An arginine, set in a loop beside two valines and several acidic residues, was the most distinctive feature of this site on a lipocalin-like domain-containing protein from Ekhidna. The binder was a 73-residue minibinder. Nobody measured binding here, and every structure and outcome was computed.

Target: MNKLYQTFLVLLVIGCAAKESPEITGKWYTYAESGDYMELWLGEDKAMSYLSGIDQFLLYDLKRDGKTLDFSLIESRVVDEHNFKLQVNKSSEELFQATFIGDNKVDSLKTYFLINRKTPDIKGSLAENQELMNEMFERLESGSHAGHGH

Starting binder: MTKKYSDDELIEIARELIEEAKAKGVPIRGLFRYFRNSYDRYLIDKNDFRAQEIFAREVKKFAKEENFNFLKA

Predicted complex (target, then binder):
């Protein structure tokens, strides 16, 4: 057996084990049905979403239960209550697909695309996350058309 | 250079900005971006969380009076 074959077998075993319980984490983007750009940040026990259509962040408690991500609103400048679930159907290194489960809509399929897999350190209030929010605005301004507010 | 305002001054600025936005035809869903784009004109620090909270309270109050839902718009 050559070195390449043995390396390939080890990678297959590691890959299979990782796929059995991969935790979806990091920063992801998607688009609303309206076409508005959105981001979803998945921390260890907290999450944030950015809704470009209203230029606001929402802060959540995040609970992971198997393939279900459960979002309970902690703080928002726009609403007093907003809870939902994402039931992850499939995932890869670059995207995950989930069923969105909310209060008043039929379940809808959403695809999230990777921005950064590094788990963000999301704090318990919007005020404490100001630096993270500013970093996003700077990234969006430098990425294509600075100042266009996507 | 940035300028510090009292809470009452920030409330008045927010109300002026809401009226300006209405006169320009800015929809309610666009008010937060309109405010953020106005920070330089008022010399407001982008990191001034107190100002941001006061502005958000005034926008949320106005939206409630108009029966506007930010998440359904």
């Amino acid at each position: 057996m050559n070195k390449l074959y043995q390396t390939f077998l080890v990678l297959l075993v590691i890959g299979c084990a990782a796929k059995e319980s991969p935790e979806i984490t990091g920063k992801w983007y998607t688009y609303a049905e309206s076409g508005d750009y959105m981001e979803l940040w998945l921390g260890e026990d907290k999450a944030m979403s950015y809704l470009s259509g209203i230029d606001q962040f929402l802060l959540y408690d995040l609970k992971r239960d198997g393939k279900t991500l459960d979002f309970s609103l902690i703080e928002s400048r726009v609403v007093d209550e907003h809870n939902f679930k994402l039931q992850v159907n499939k995932s890869s290194e670059e995207l995950f697909q989930a069923t969105f489960i909310g209060d008043n809509k039929v379940d809808s399929l959403k695809t999230y695309f990777l921005i950064n897999r590094k788990t963000p350190d999301i704090k318990g209030s919007l005020a404490e996350n100001q630096e993270l929010m500013n970093e996003m605005f700077e990234r969006l301004e430098s990425g294509s058309h600075a100042g266009h507010g996507h | 250079m940035t300028k510090k305002y009292s809470d009452d001054e920030l409330i008045e600025i927010a109300r002026e900005l809401i009226e300006e936005a209405k006169a320009k035809g800015v929809p309610i869903r666009g008010l937060f971006r309109y405010f953020r784009n106005s920070y330089d004109r008022y010399l407001i620090d982008k990191n001034d969380f107190r100002a941001q909270e006061i502005f958000a309270r005034e926008v949320k109050k106005f939206a409630k009076e108009e029966n506007f839902n930010f998440l359904k718009a």

Each mutant was built on, and compared with, the best design so far, which I call the template.

The first mutant changed Phe49 to His, and predicted binding was greatly enhanced. The starting binder had no reliable placement, whereas this one docked with His49, in its third helix, against target Ala127. A smaller, more polar ring may have suited that spot. This became the template.

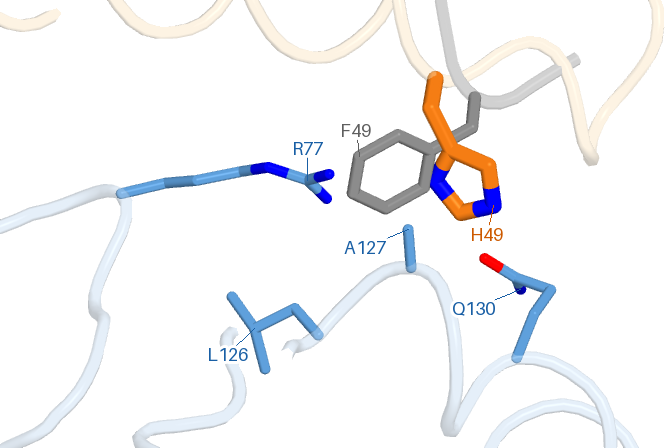
Phe49 to His, with the old side chain gray, the new one orange, and target Arg77, Leu126, Ala127 and Gln130 blue. Only one of the repeated predictions is pictured each time, with dashes for its possible hydrogen bonds; the text follows the consensus of the predictions, so the two can differ.

Changing Asp48 to Ser kept predicted affinity about the same. Neither side chain at this loop position touched the target consistently, so the charge seemed dispensable. The template stayed.

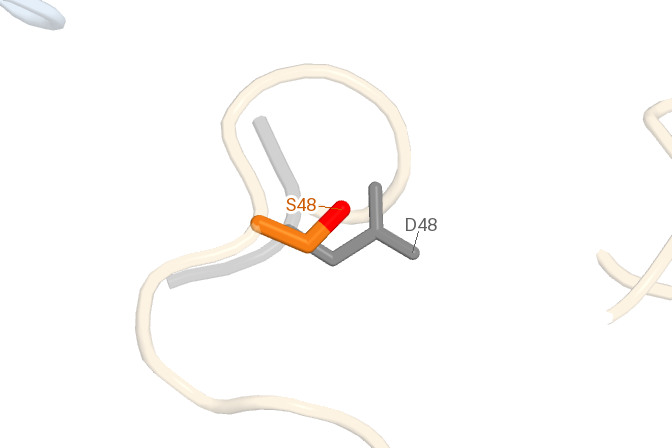
Asp48 to Ser, with no target residue near enough to draw.

With Arg36 to Lys, Glu53 to Leu, Phe70 to Gln and Leu71 to Glu, binding was expected to fall sharply, and no convincing complex formed. Binder Phe70 had rested on target Ile54 and Val78, and Leu71 on target Val79 and His82. Making both polar plausibly cost hydrophobic contact, though no change was isolated.

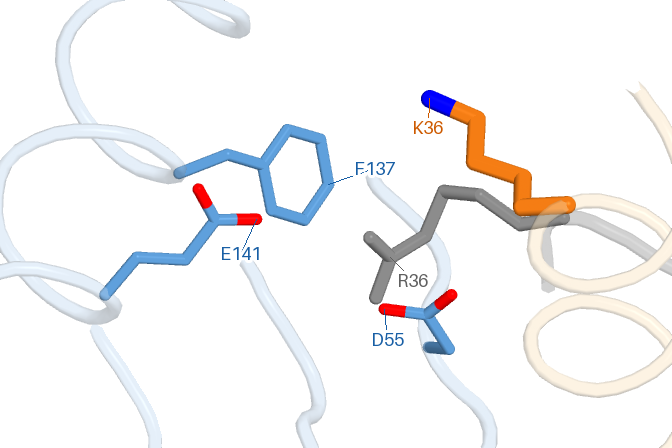
Arg36 to Lys, overlaid on the earlier pose, near target Asp55, Phe137 and Glu141.

The Gln52 to Asn mutant was predicted to bind far less tightly. In the third helix, Gln52 had lain against target Arg77 and hydrogen-bonded to it. Asn only grazed target Arg77 and Gln130, suggesting that the same amide, one carbon shorter, lacked the reach.

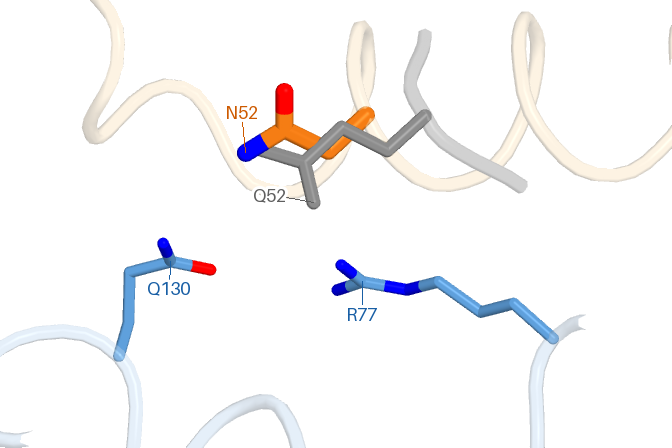
Gln52 to Asn beside target Arg77 and Gln130.

The next mutant combined Arg29 to Met, Phe32 to Tyr, Lys60 to Glu and Leu71 to Phe; modelled binding was greatly diminished, with no dependable docking. Binder Arg29 and Lys60 had formed salt bridges with target Asp36 and Asp80, respectively. Removing one positive charge and reversing the other probably suited those acids poorly, although the new aromatic side chains could also have contributed.

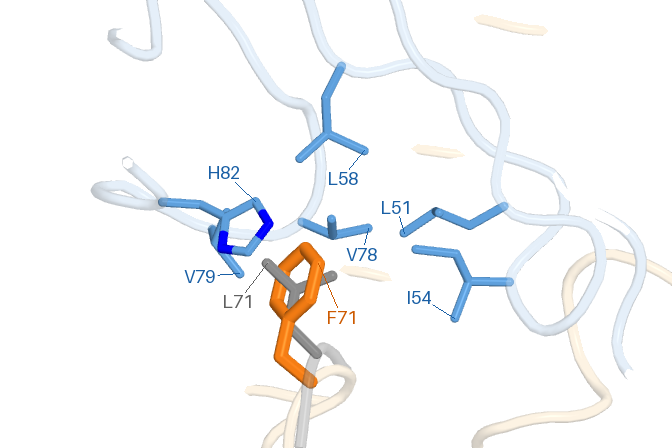
Leu71 to Phe among target Leu51, Ile54, Leu58, Val78, Val79 and His82.

Introducing Arg36 to Lys alone lowered predicted affinity. This second-helix position kept its salt bridge to target Asp55 but lost contact with target Phe137. Charge was apparently only part of the job, since arginine also offers a flat group that can lie against a ring.

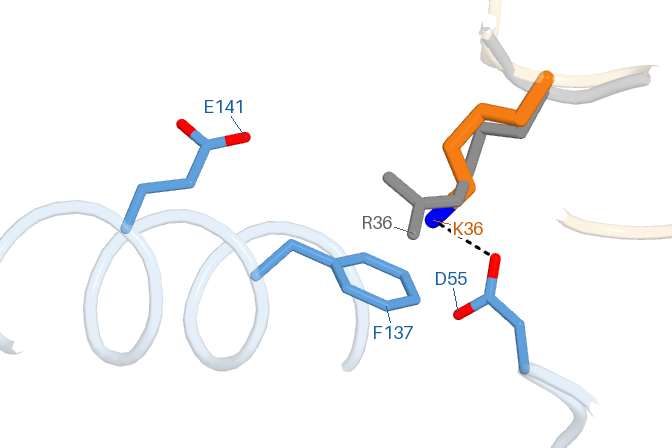
Arg36 to Lys with target Asp55, Phe137 and Glu141.

With Asn47 to Lys, Asp48 to Ser, Glu65 to Lys and Leu71 to Ser, binding was expected to increase. Loop residue Asn47 had touched target Gln130 and hydrogen-bonded to target Asn134. Lys47 held that asparagine through a backbone hydrogen bond and added a salt bridge to target Glu138, while binder Lys46 paired with target Glu141. Ser71 traded leucine's packing for a hydrogen bond to the backbone of target Asp80. Binder positions 48 and 65 made no lasting contact, and binder Arg33 lost its bridge to target Asp55. Better charge pairing along the target helix was a reasonable explanation, but no single change could be credited. All four entered the template.

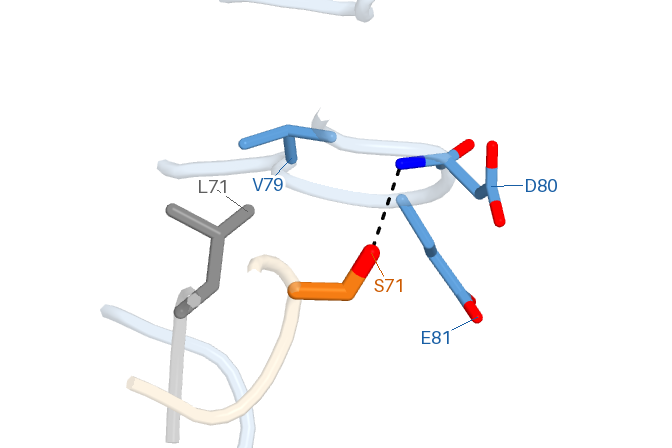
Leu71 to Ser, with the old binder overlaid on the new pose, near target Val79, Asp80 and Glu81.

The Phe32 to Glu mutant was predicted to bind far more weakly and could not be placed with confidence. The ring, on the second helix, had covered target Gln56 and Val78. A carboxylate would be costly to bury against valine, and nearby target Asp55 may have repelled it.

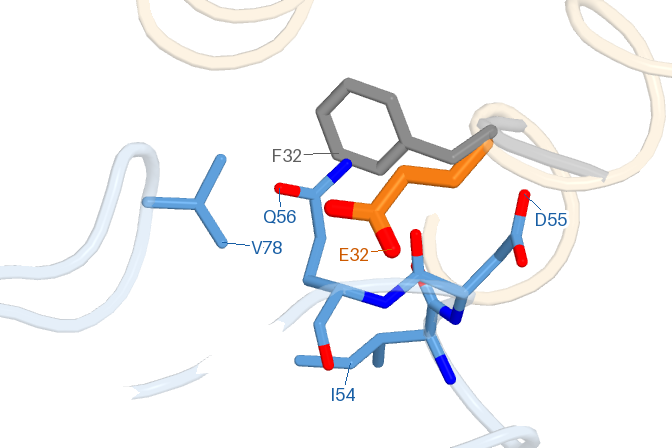
Phe32 to Glu, overlaid on the earlier pose, with target Ile54, Asp55, Gln56 and Val78.

Another mutant carried Arg29 to Met, Lys47 to Thr, His49 to Phe and Glu53 to Asp; computed binding was diminished. Met29 and Thr47 kept some packing but gave up the bridges to target Asp36 and Glu138. Phe49 reached target Met133 but lacked histidine's hydrogen bonds to target Arg77 and Gln130. New bridges, from binder Asp53 to target Arg77 and binder Arg33 to target Asp36, apparently did not compensate.

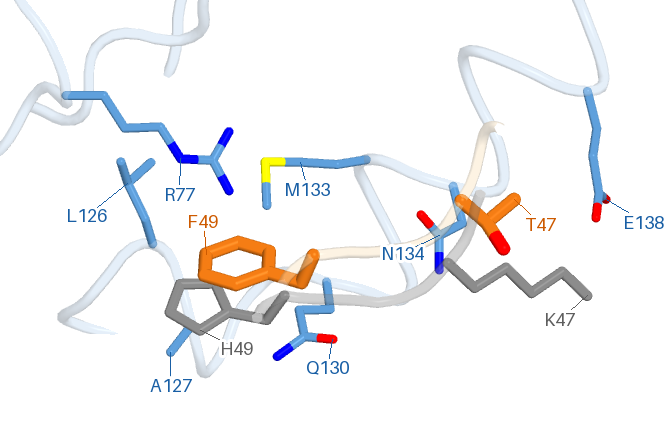
His49 to Phe and Lys47 to Thr, with target residues including Arg77, Gln130, Met133, Asn134 and Glu138.

Introducing Arg36 to Ile, Lys46 to Arg, His49 to Tyr and Phe70 to Met lowered predicted affinity steeply and left no trustworthy complex. Isoleucine could not have kept the bridge to target Asp55, and tyrosine may have been too bulky beside target Leu126 and Ala127, but the effects could not be separated.

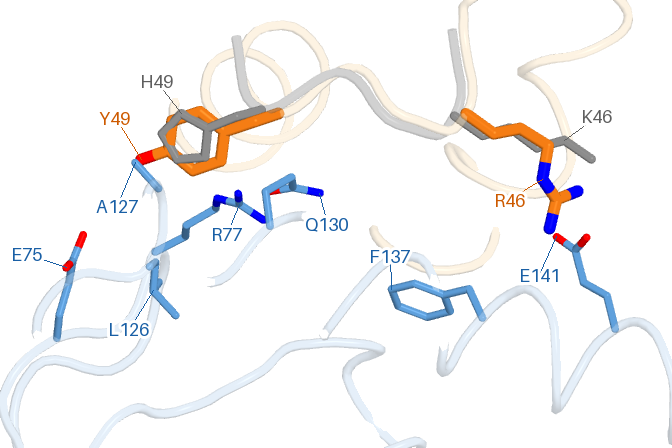
His49 to Tyr and Lys46 to Arg, overlaid on the earlier pose, with target residues including Arg77, Leu126, Ala127 and Glu141.

With Ala51 to Val, binding was expected to rise. Neither residue at this third-helix position made steady contact with the target. Nearby, binder Gln52 and Glu53 settled against target Arg77, although Gln52 lost its hydrogen bonds, binder His49 lost its bond to target Gln130, and Glu53 approached the like-charged target Glu75. Valine may have adjusted how the helix sat, but the contacts gave no clear explanation. The change was carried forward.

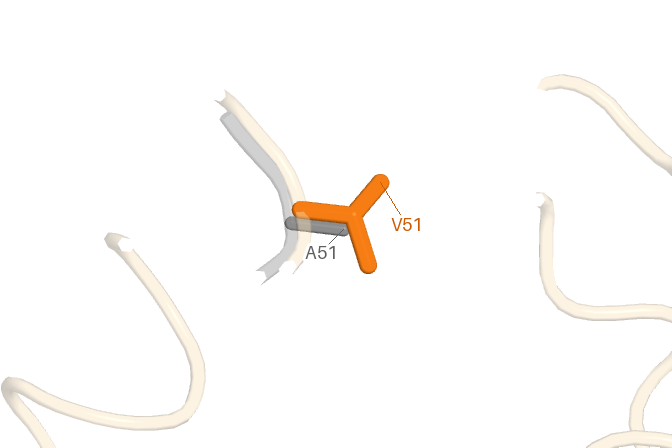
Ala51 to Val, with no target residue within drawing range.

The His49 to Phe mutant was predicted to bind less tightly. Both rings lay against target Leu126, Ala127 and Gln130, and phenylalanine added target Met133, but histidine's hydrogen bond to target Arg77 disappeared. In keeping with the first mutant, a polar ring seemed worth more here than extra hydrophobic surface.

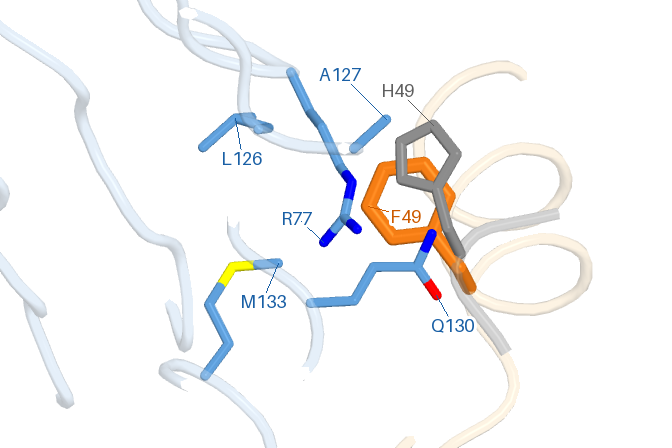
His49 to Phe with target Arg77, Leu126, Ala127, Gln130 and Met133.

In the Gln52 to Trp mutant, modelled binding was reduced. Tryptophan kept the contact with target Arg77 and added target Phe57, Met133 and Phe137, so the contacts did not explain the decline. The large ring may simply have fitted less comfortably.

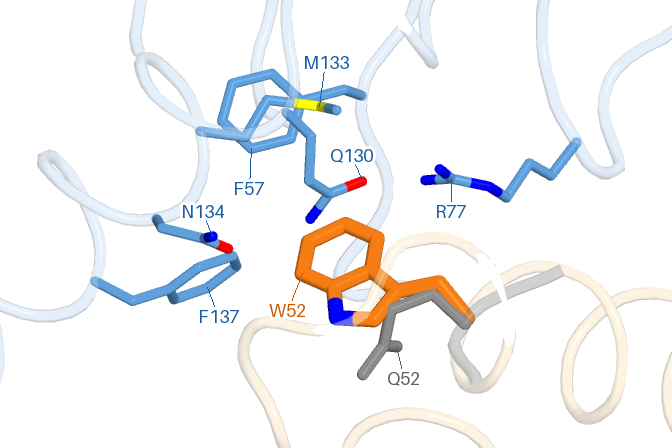
Gln52 to Trp among target residues including Phe57, Arg77, Met133 and Phe137.

Changing Ser48 to Asn lowered predicted affinity. Neither residue engaged the target, but binder Gln52 and Glu53 stopped packing against target Arg77. The effect was presumably indirect, and size alone was an unlikely cause, since Asp and Ser had earlier fared alike.

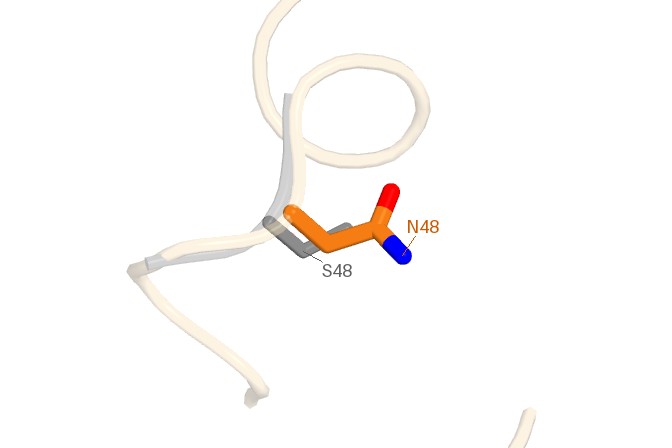
Ser48 to Asn, with no target residue close enough to show.

With Lys46 to Tyr, binding was expected to stay about level. The bridge to target Glu141 vanished, and tyrosine only brushed target Gln130 and Asn134. Either that bridge mattered little, or a new contact between binder Arg29 and target Gly53 offset it. The template kept lysine.

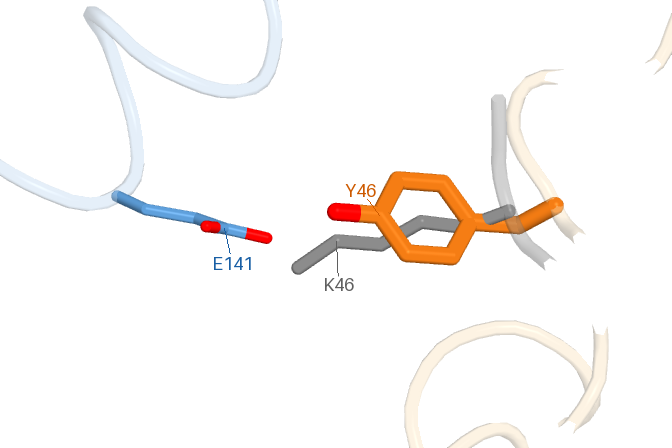
Lys46 to Tyr near target Glu141.

A mutant with Phe32 to Leu, Arg36 to Leu, Lys46 to His and Lys60 to Glu was predicted to bind far less tightly, and it found no reliable placement. The changes removed the ring covering target Ile54, Gln56 and Val78, along with the positive partners of target Asp55, Glu141 and Asp80. Several losses probably added up.

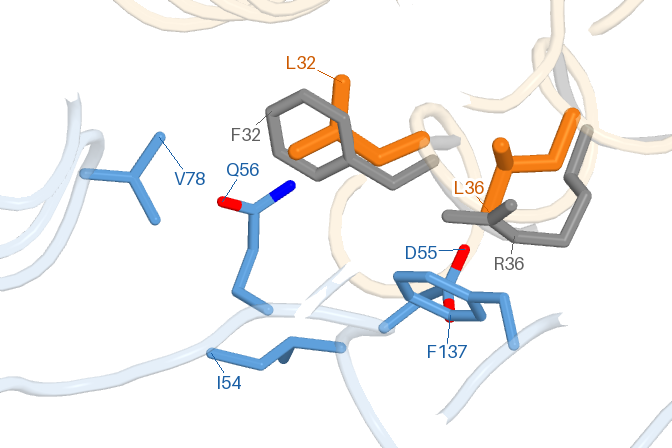
Phe32 to Leu and Arg36 to Leu, overlaid on the earlier pose, with target Ile54, Asp55, Gln56, Val78 and Phe137.

The best design was therefore the Ala51 to Val mutant, which also carried Asn47 to Lys, Asp48 to Ser, Phe49 to His, Glu65 to Lys and Leu71 to Ser. It had a confidently modelled interface and was predicted to bind far better than the start.

Final binder: MTKKYSDDELIEIARELIEEAKAKGVPIRGLFRYFRNSYDRYLIDKKSHRVQEIFAREVKKFAKKENFNFSKA

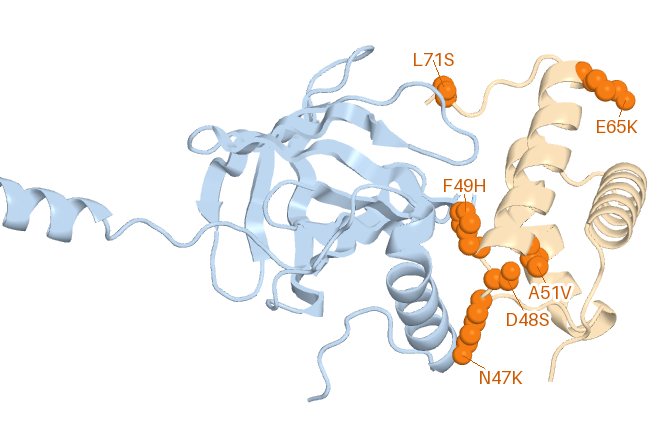
The final complex, with the target pale blue, the binder pale orange and side chains differing from the start as orange spheres.

Overall, the predictions favored polar side chains around target Arg77, with histidine at binder position 49 and glutamine at 52, plus valine at the non-contacting position 51. They also favored binder Arg36, which met both Asp55 and Phe137 of the target. The best model covered target Ile54 and Val78 with binder Phe32 and Phe70, and paired binder Arg29, Lys47 and Lys60 with target Asp36, Glu138 and Asp80, although of these only Phe32 was changed on its own. The binder choices to avoid, on these predictions, were glutamate at 32, lysine at 36, asparagine at 48, phenylalanine at 49, a shorter or much bulkier residue at 52 and, less certainly, a negative charge at 60.